The target is FliS, a flagellar secretion chaperone from Gammaproteobacteria.

FliS sequence: MGFGYGAGAYQQVRSHGGVESADPHGLITLLMDGALERLVKARAHMLRGEVAAKGETISRCIEIIGGLRDSLDPKVDTAMVERLDSLYEYMSRRLLQANLRDDADILDEVSGLLQQLRDSWVQIAPVARAVGA

Starting nanobody, numbered sequentially: QVQLQESGGGLVQAGGSLRLSCAAAGRTFSKSPMGWFRQAPGKEREFVGTMLSSADFTYYADSVKGRFIISRDNAKNTVYLQMNSLKPEDTAVYYCAAGRNIFALFGTPDYWGQGTQVTVSS

Co-folded model of the target and the binder:
């Protein structure tokens, strides 16, 4: 039973206290979910005119995306990692624009991209876990 | 399963333009990440570009940035590659490809078309 293609795209992600995670796939999933959650919150703040909370929440999302970028492991597949990095860079750049322009459509764009990436990541989860359930 | 069929290849002079089409069949076309690859004579197959179905995100190889444009028509289950300012170095068999997920597409795609020949004369 093996991992789907791309499962090794990220370095081992450290858990609390810097110890290597026993579930590195799950930690990446949590980062993606955290970014998605903040996109939902940022959209709500934007629509309610809560400028400071919007900016803070968008900044947090950009930081999580930066963490995902920093976690990429080019040794596994350099070309794949470069393409993933370009996608993350695009998301960060669009989020800065969404904040500047108060443009909820850009938040929806980035949310869709990240959701697609998250769904892809979950699809390549260890098959042993799926079978064991 | 996704079945892919490229068309629109041919002979074109340097500086010219050509538009490739990739017709897809399968139950989940609108959700499958799609891209274009090419293989020049005596070279390994290389990535050309991709377009993700849920957004306007496109990503291109450096050698084609600014010259090639990928687009998608979900109603027709078709992905296009508009190639402008063609150079003799663009001569290759062009393949449409799809992945079961984004990681497959960015790495080694699961589904491939037959390819269509593009020849750019100097």
């Amino acid at each position: 039973m093996g991992f789907g293609y791309g499962a090794g795209a990220y370095q081992q992600v450290r858990s609390h206290g810097g110890v290597e995670s026993a579930d590195p796939h799950g930690l990446i999933t949590l980062l993606m979910d955290g970014a998605l959650e903040r996109l939902v919150k940022a959209r709500a703040h934007m629509l309610r005119g809560e400028v400071a909370a919007k900016g803070e929440t968008i900044s947090r999302c950009i930081e999580i995306i930066g963490g995902l970028r920093d976690s990429l492991d080019p040794k596994v597949d350099t070309a794949m990692v470069e393409r993933l990095d370009s996608l993350y860079e695009y998301m960060s750049r669009r989020l800065l624009q969404a904040n500047l322009r108060d443009d909820a459509d850009i938040l929806d764009e980035v949310s869709g991209l990240l959701q697609q990436l998250r769904d892809s990541w979950v699809q390549i989860a260890p098959v042993a876990r799926a079978v064991g359930a | 399963q996704v079945q892919l069929q490229e068309s629109g290849g041919g002979l074109v002079q340097a500086g010219g333009s050509l538009r490739l089409s990739c017709a897809a069949a399968g139950r989940t076309f609108s959700k499958s990440p799609m891209g274009w690859f090419r293989q020049a004579p005596g070279k390994e197959r290389e990535f050309v570009g991709t377009m993700l179905s849920s957004a306007d995100f496109t990503y291109y190889a450096d050698s084609v940035k600014g010259r090639f444009i990928i687009s998608r028509d979900n109603a027709k289950n078709t992905v296009y590659l508009q190639m402008n300012s063609l150079k003799p170095e663009d001569t290759a068999v062009y393949y449409c490809a799809a992945g079961r997920n984004i990681f497959a597409l960015f790495g080694t795609p699961d589904y491939w078309g037959q390819g269509t020949q593009v020849t750019v004369s100097s």

All structures and binding effects here are computed and would need experiments to confirm them.

## Y59G

The nanobody's Y59, in CDR2, rests against FliS R83 and S86. For Y59G, we'd expect binding on par with the starting design, which remains the current lead. Glycine makes no lasting contact, so the tyrosine ring probably contributes little.

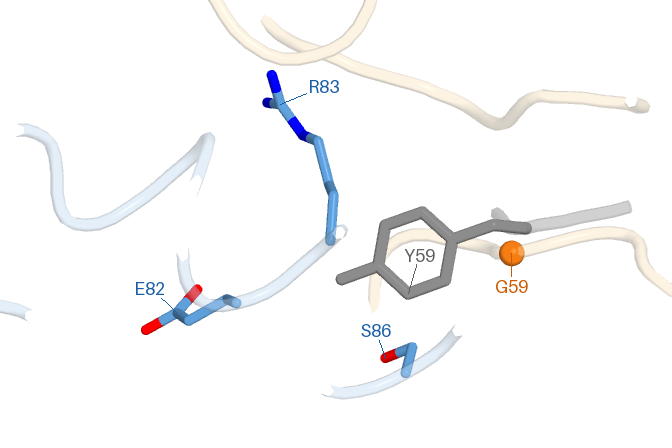
Y59G near FliS E82, R83 and S86, with the old side chain gray, the new one orange and target residues blue. These views use one predicted model apiece and draw its polar contacts as dashes; the text follows the consensus of the predictions, so the two can differ.

## F57L + G107L

F57 in CDR2 covers FliS S86, L87, Y90 and L113, while G107 in CDR3 grazes Y5, D77 and M80. One would expect this variant to bind more weakly than the current lead. Its position on FliS is uncertain. Losing the ring or crowding the glycine site could each be responsible.

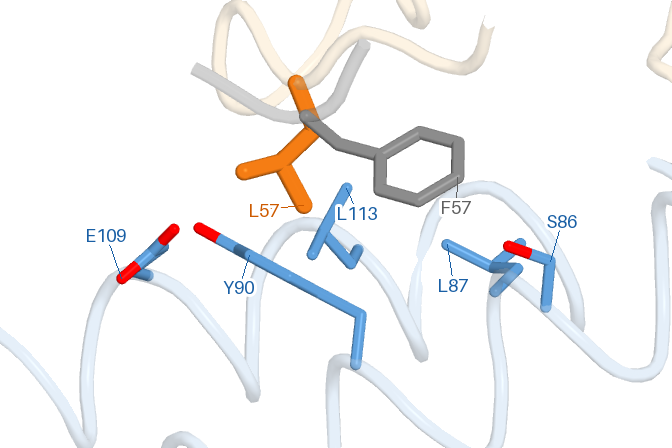
F57L, overlaid on the earlier pose, with FliS S86, L87, Y90, E109 and L113.

## N101D + T108I

In CDR3, N101 touches FliS S120 and hydrogen-bonds to Q123, and T108 brushes Y5. Predicted binding after N101D + T108I is worse than the current lead's. No reliable pose emerges. Aspartate adds a charge and cannot donate the amide's hydrogen bonds, which may matter, but the isoleucine could also be at fault.

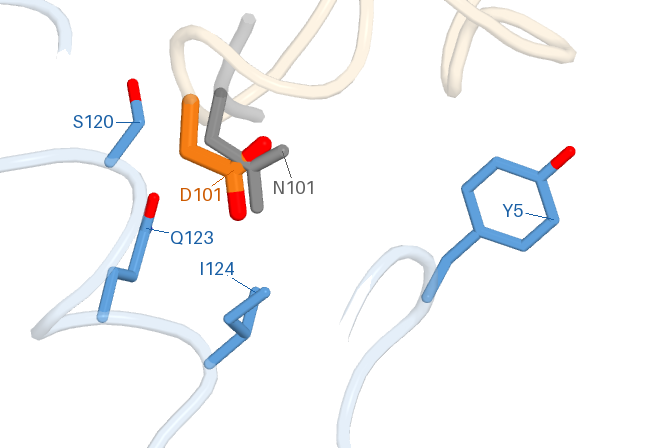
N101D, overlaid on the earlier pose, with FliS Y5, S120, Q123 and I124.

## L52R

L52 in CDR2 sits against FliS L87 and L113. The L52R variant is predicted to lose affinity. The model cannot place it with confidence, plausibly because a long, charged side chain is a poor partner for two leucines.

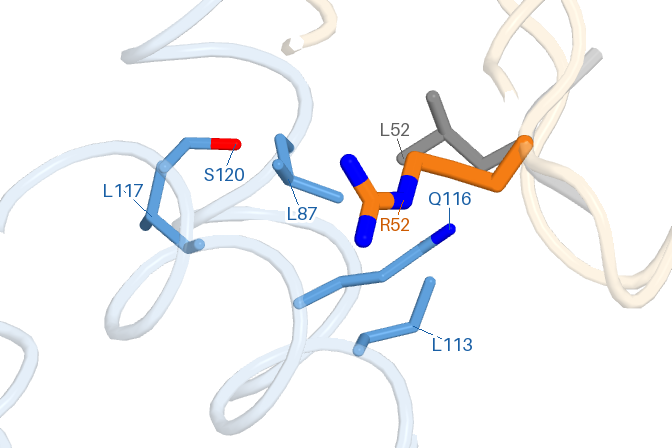
L52R, overlaid on the earlier pose, with FliS L87, L113, Q116, L117 and S120.

## F106M

F106 in CDR3 packs against FliS M80, R83 and L84, and its backbone hydrogen-bonds to R83. For F106M, we'd expect weaker binding than the current lead's. The pose becomes doubtful. Methionine is also hydrophobic, but its flexible chain may be no substitute for a broad, rigid ring.

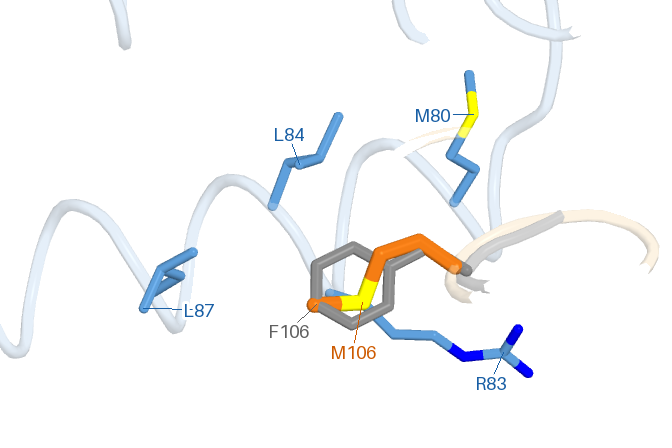
F106M with FliS M80, R83, L84 and L87.

## R100K

R100 in CDR3 only skims FliS Q123. One would expect R100K to bind more tightly, and it becomes the current lead.

Lysine keeps both the positive charge and the marginal contact. Meanwhile CDR2 shifts: L52 trades FliS L87 for Q116, F57 trades S86 for G112, Y59 reaches L87, and A55 leaves L113. These changes don't clearly explain the gain.

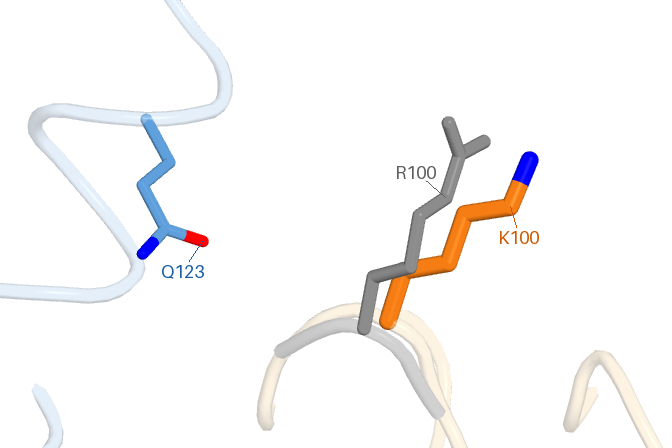
R100K beside FliS Q123.

## G107P

The nanobody's G107 now lightly touches FliS D77, M80 and R83. Modelled binding after G107P is far worse than the current lead's, with no dependable pose. As leucine here also appeared in a weaker variant, the loop may need glycine's small size or backbone freedom.

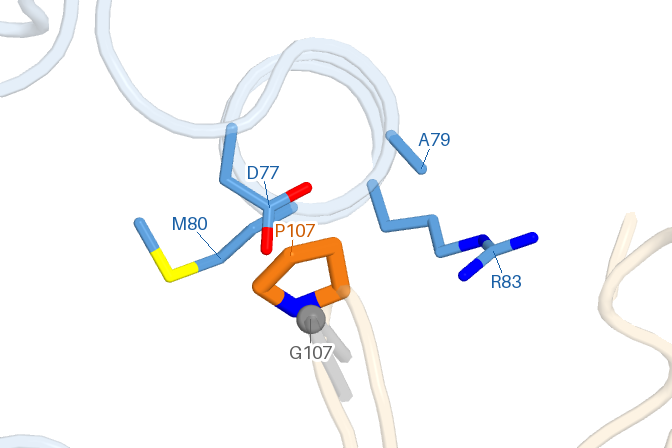
G107P, overlaid on the earlier pose, with FliS D77, A79, M80 and R83.

## I102V + F103V

In CDR3, I102 contacts FliS Q116, L117 and S120, with a backbone hydrogen bond to S120. F103 nestles among FliS M80, L84, S120, W121 and I124. This variant is predicted to lose much of its affinity. Its placement is unresolved. Two smaller side chains probably leave this largely hydrophobic surface underfilled, though their effects can't be separated.

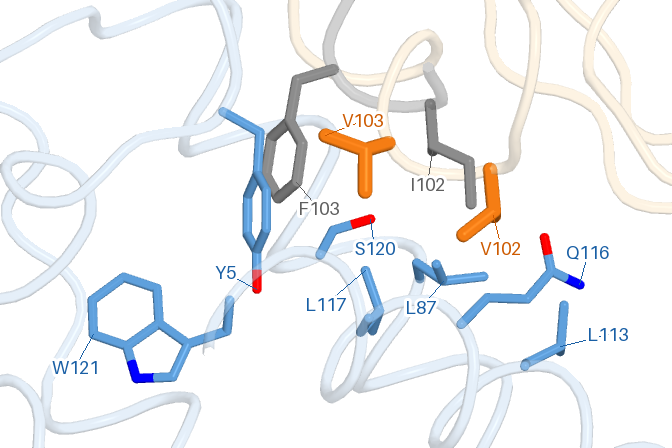
I102V + F103V with FliS Y5, L87, L113, Q116, L117, S120 and W121.

## P33N

P33 in CDR1 has no consistent contact with FliS. For P33N, we'd expect stronger binding, so it joins R100K in the current lead.

The new amide hydrogen-bonds to FliS Q116, a likely source of the gain. CDR2 also resettles: L52 returns to FliS L87 and A55 meets E109 and L113, while the Q116, G112 and L87 contacts that arrived with R100K disappear.

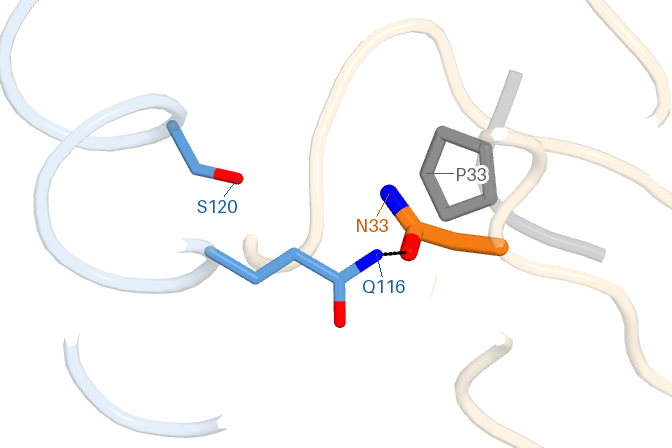
P33N with FliS Q116 and S120.

## F106Y

The nanobody's F106 now reaches FliS L87 as well as M80, R83 and L84. One would expect F106Y to bind far more weakly than the current lead. No convincing pose is found. Tyrosine adds only a hydroxyl, which may clash or end up buried without a hydrogen-bond partner.

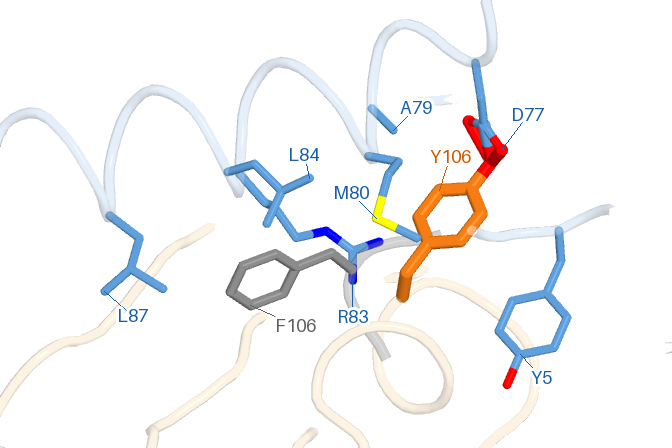
F106Y with FliS Y5, D77, A79, M80, R83, L84 and L87.

## G99S + A104T + F106W

Within CDR3, G99 makes no steady target contact, A104 leans on FliS Y5, and F106 occupies the patch from M80 to L87. Predicted binding after these mutations is better than the current lead's, and all three carry forward.

S99 stays clear of FliS, T104 only brushes Y5, and W106 keeps phenylalanine's contacts and backbone hydrogen bond. N101 gains a hydrogen bond to the backbone of FliS S120, while F103 loses touch with FliS A9 and Y10. The larger ring may fill its patch better, but no single mutation can take the credit.

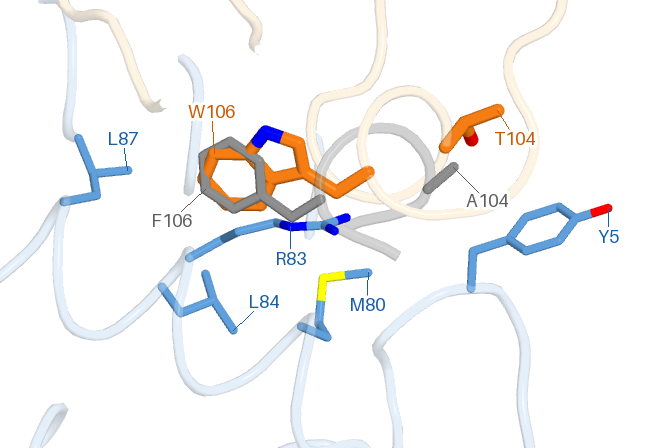
F106W and A104T with FliS Y5, M80, R83, L84 and L87.

## S53P

S53 in CDR2 hydrogen-bonds to FliS Q116. The S53P variant is predicted to suffer a large drop in affinity, and its pose is unreliable. Proline has neither a hydroxyl nor a backbone NH to donate, and it may also distort the loop.

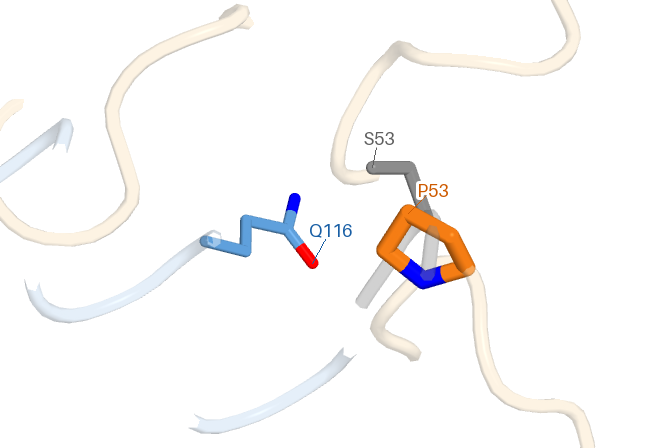
S53P beside FliS Q116.

## F103L

The nanobody's F103 contacts FliS G6, L84, L117, S120, W121 and I124. For F103L, we'd expect much weaker binding than the current lead's. Leucine holds on to the other contacts but misses G6 and I124. Together with the earlier valine variant, this suggests that the pocket needs the reach of an aromatic ring.

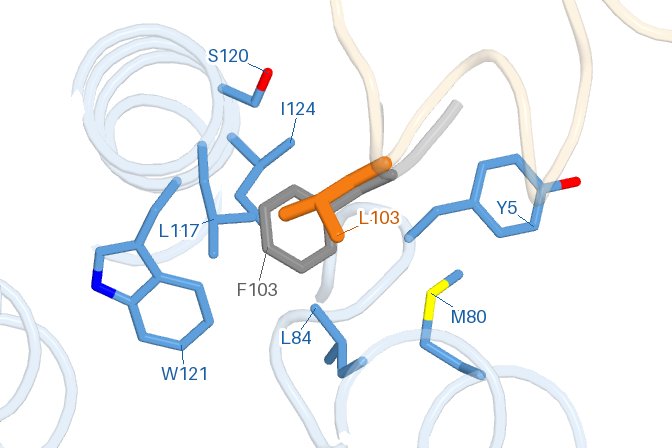
F103L with FliS Y5, M80, L84, L117, S120, W121 and I124.

## S54G + Y59L

In CDR2, S54 lies against FliS Q116, hydrogen-bonding through both side chain and backbone, and Y59 touches FliS R83 and S86. One would expect this variant to bind more tightly, and both mutations enter the current lead.

G54 merely grazes FliS E109, and L59 keeps only R83. Fewer contacts don't account for the gain. Glycine might relax the loop, but neither mutation is tested alone.

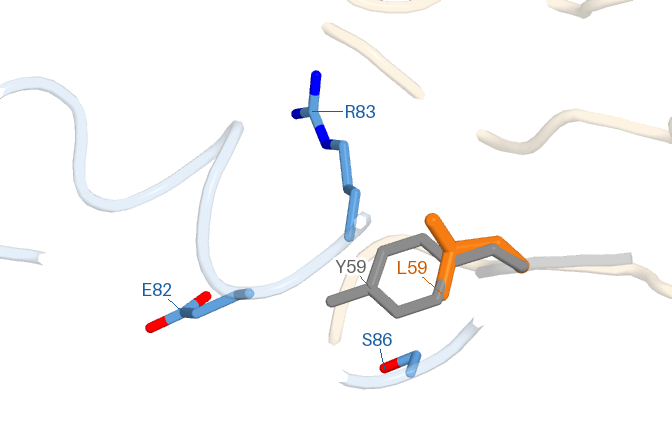
Y59L with FliS E82, R83 and S86.

## W106S

The nanobody's W106 spans FliS M80, R83, L84 and L87, with its backbone bonded to R83. Computed binding after W106S is far worse than the current lead's. The model finds no trustworthy arrangement, probably because small, polar serine leaves the hydrophobic patch uncovered.

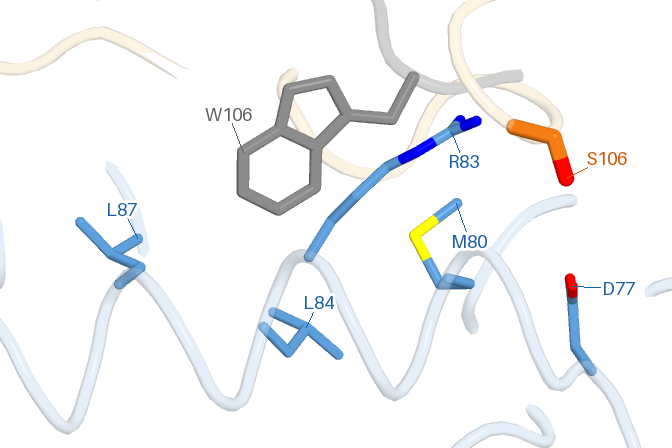
W106S, overlaid on the earlier pose, with FliS D77, M80, R83, L84 and L87.

## L52F + F57D

In CDR2, L52 meets FliS L87 and L113, and F57 lies over FliS S86, L87 and Y90. This variant is predicted to lose a great deal of affinity, and its binding mode is unclear. Phenylalanine may crowd position 52, while aspartate puts a charge against a mostly nonpolar surface. Either could explain the loss.

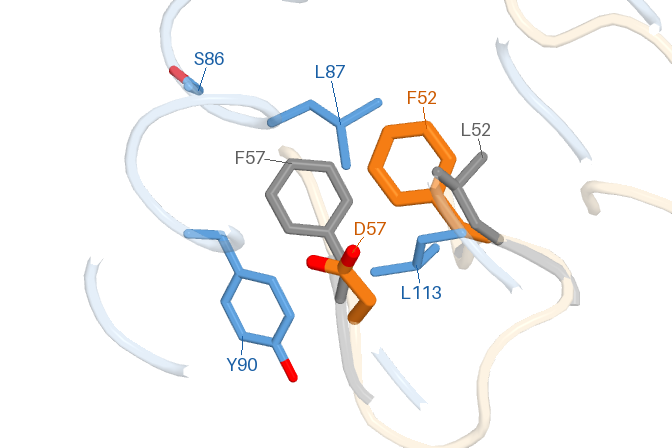
L52F + F57D, overlaid on the earlier pose, with FliS S86, L87, Y90 and L113.

## I102F

The nanobody's I102 packs against FliS Q116 and L117, and its backbone hydrogen-bonds to S120. For I102F, we'd expect far weaker binding than the current lead's. The ring keeps those interactions and adds FliS L87, but W106 loses its own contact with L87. The extra bulk may be nudging the tryptophan aside.

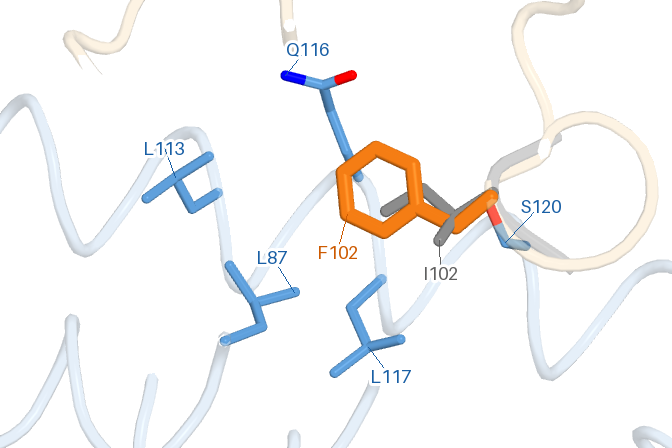
I102F with FliS L87, L113, Q116, L117 and S120.

## What FliS wants from a binder

The best design carries P33N + S54G + Y59L + G99S + R100K + A104T + F106W. It has a confidently modelled interface and is predicted to bind far better than the starting nanobody.

Final sequence: QVQLQESGGGLVQAGGSLRLSCAAAGRTFSKSNMGWFRQAPGKEREFVGTMLSGADFTLYADSVKGRFIISRDNAKNTVYLQMNSLKPEDTAVYYCAASKNIFTLWGTPDYWGQGTQVTVSS

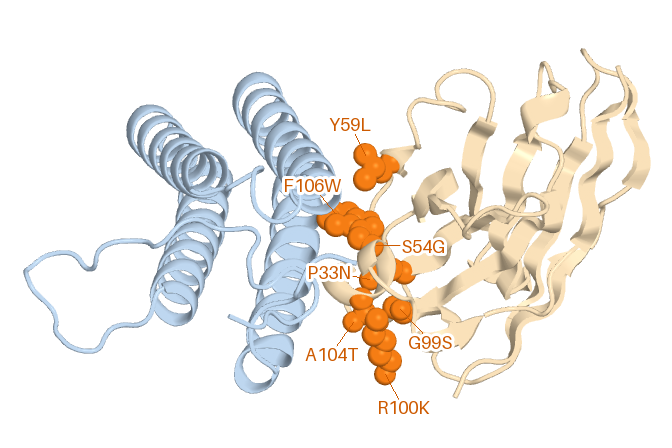
The final complex, with FliS pale blue, the nanobody pale orange and side chains that differ from the start as orange spheres.

The predictions favor closely fitted hydrophobic side chains against the FliS helices. In CDR3, that means phenylalanine at 103, reaching FliS L84, L117, W121 and I124, and tryptophan or phenylalanine at 106, over FliS M80, R83, L84 and L87. Isoleucine suits position 102, against FliS L117. In CDR2, the preferred residues are L52, against FliS L87 and L113, and F57, against FliS L87 and Y90, although F57 is only changed alongside other mutations.

Neutral polar groups complete the modelled interface. The nanobody's N33 and S53 hydrogen-bond to FliS Q116, and N101 to FliS S120 and Q123. The backbones of I102 and W106 bond to FliS S120 and R83, respectively. Positions 54 and 59 appear more forgiving.

The predictions argue against shrinking the rings at 103 and 106, using tyrosine at 106, enlarging 102 to phenylalanine, placing charges on the hydrophobic CDR2 face, or putting proline at 53 or 107.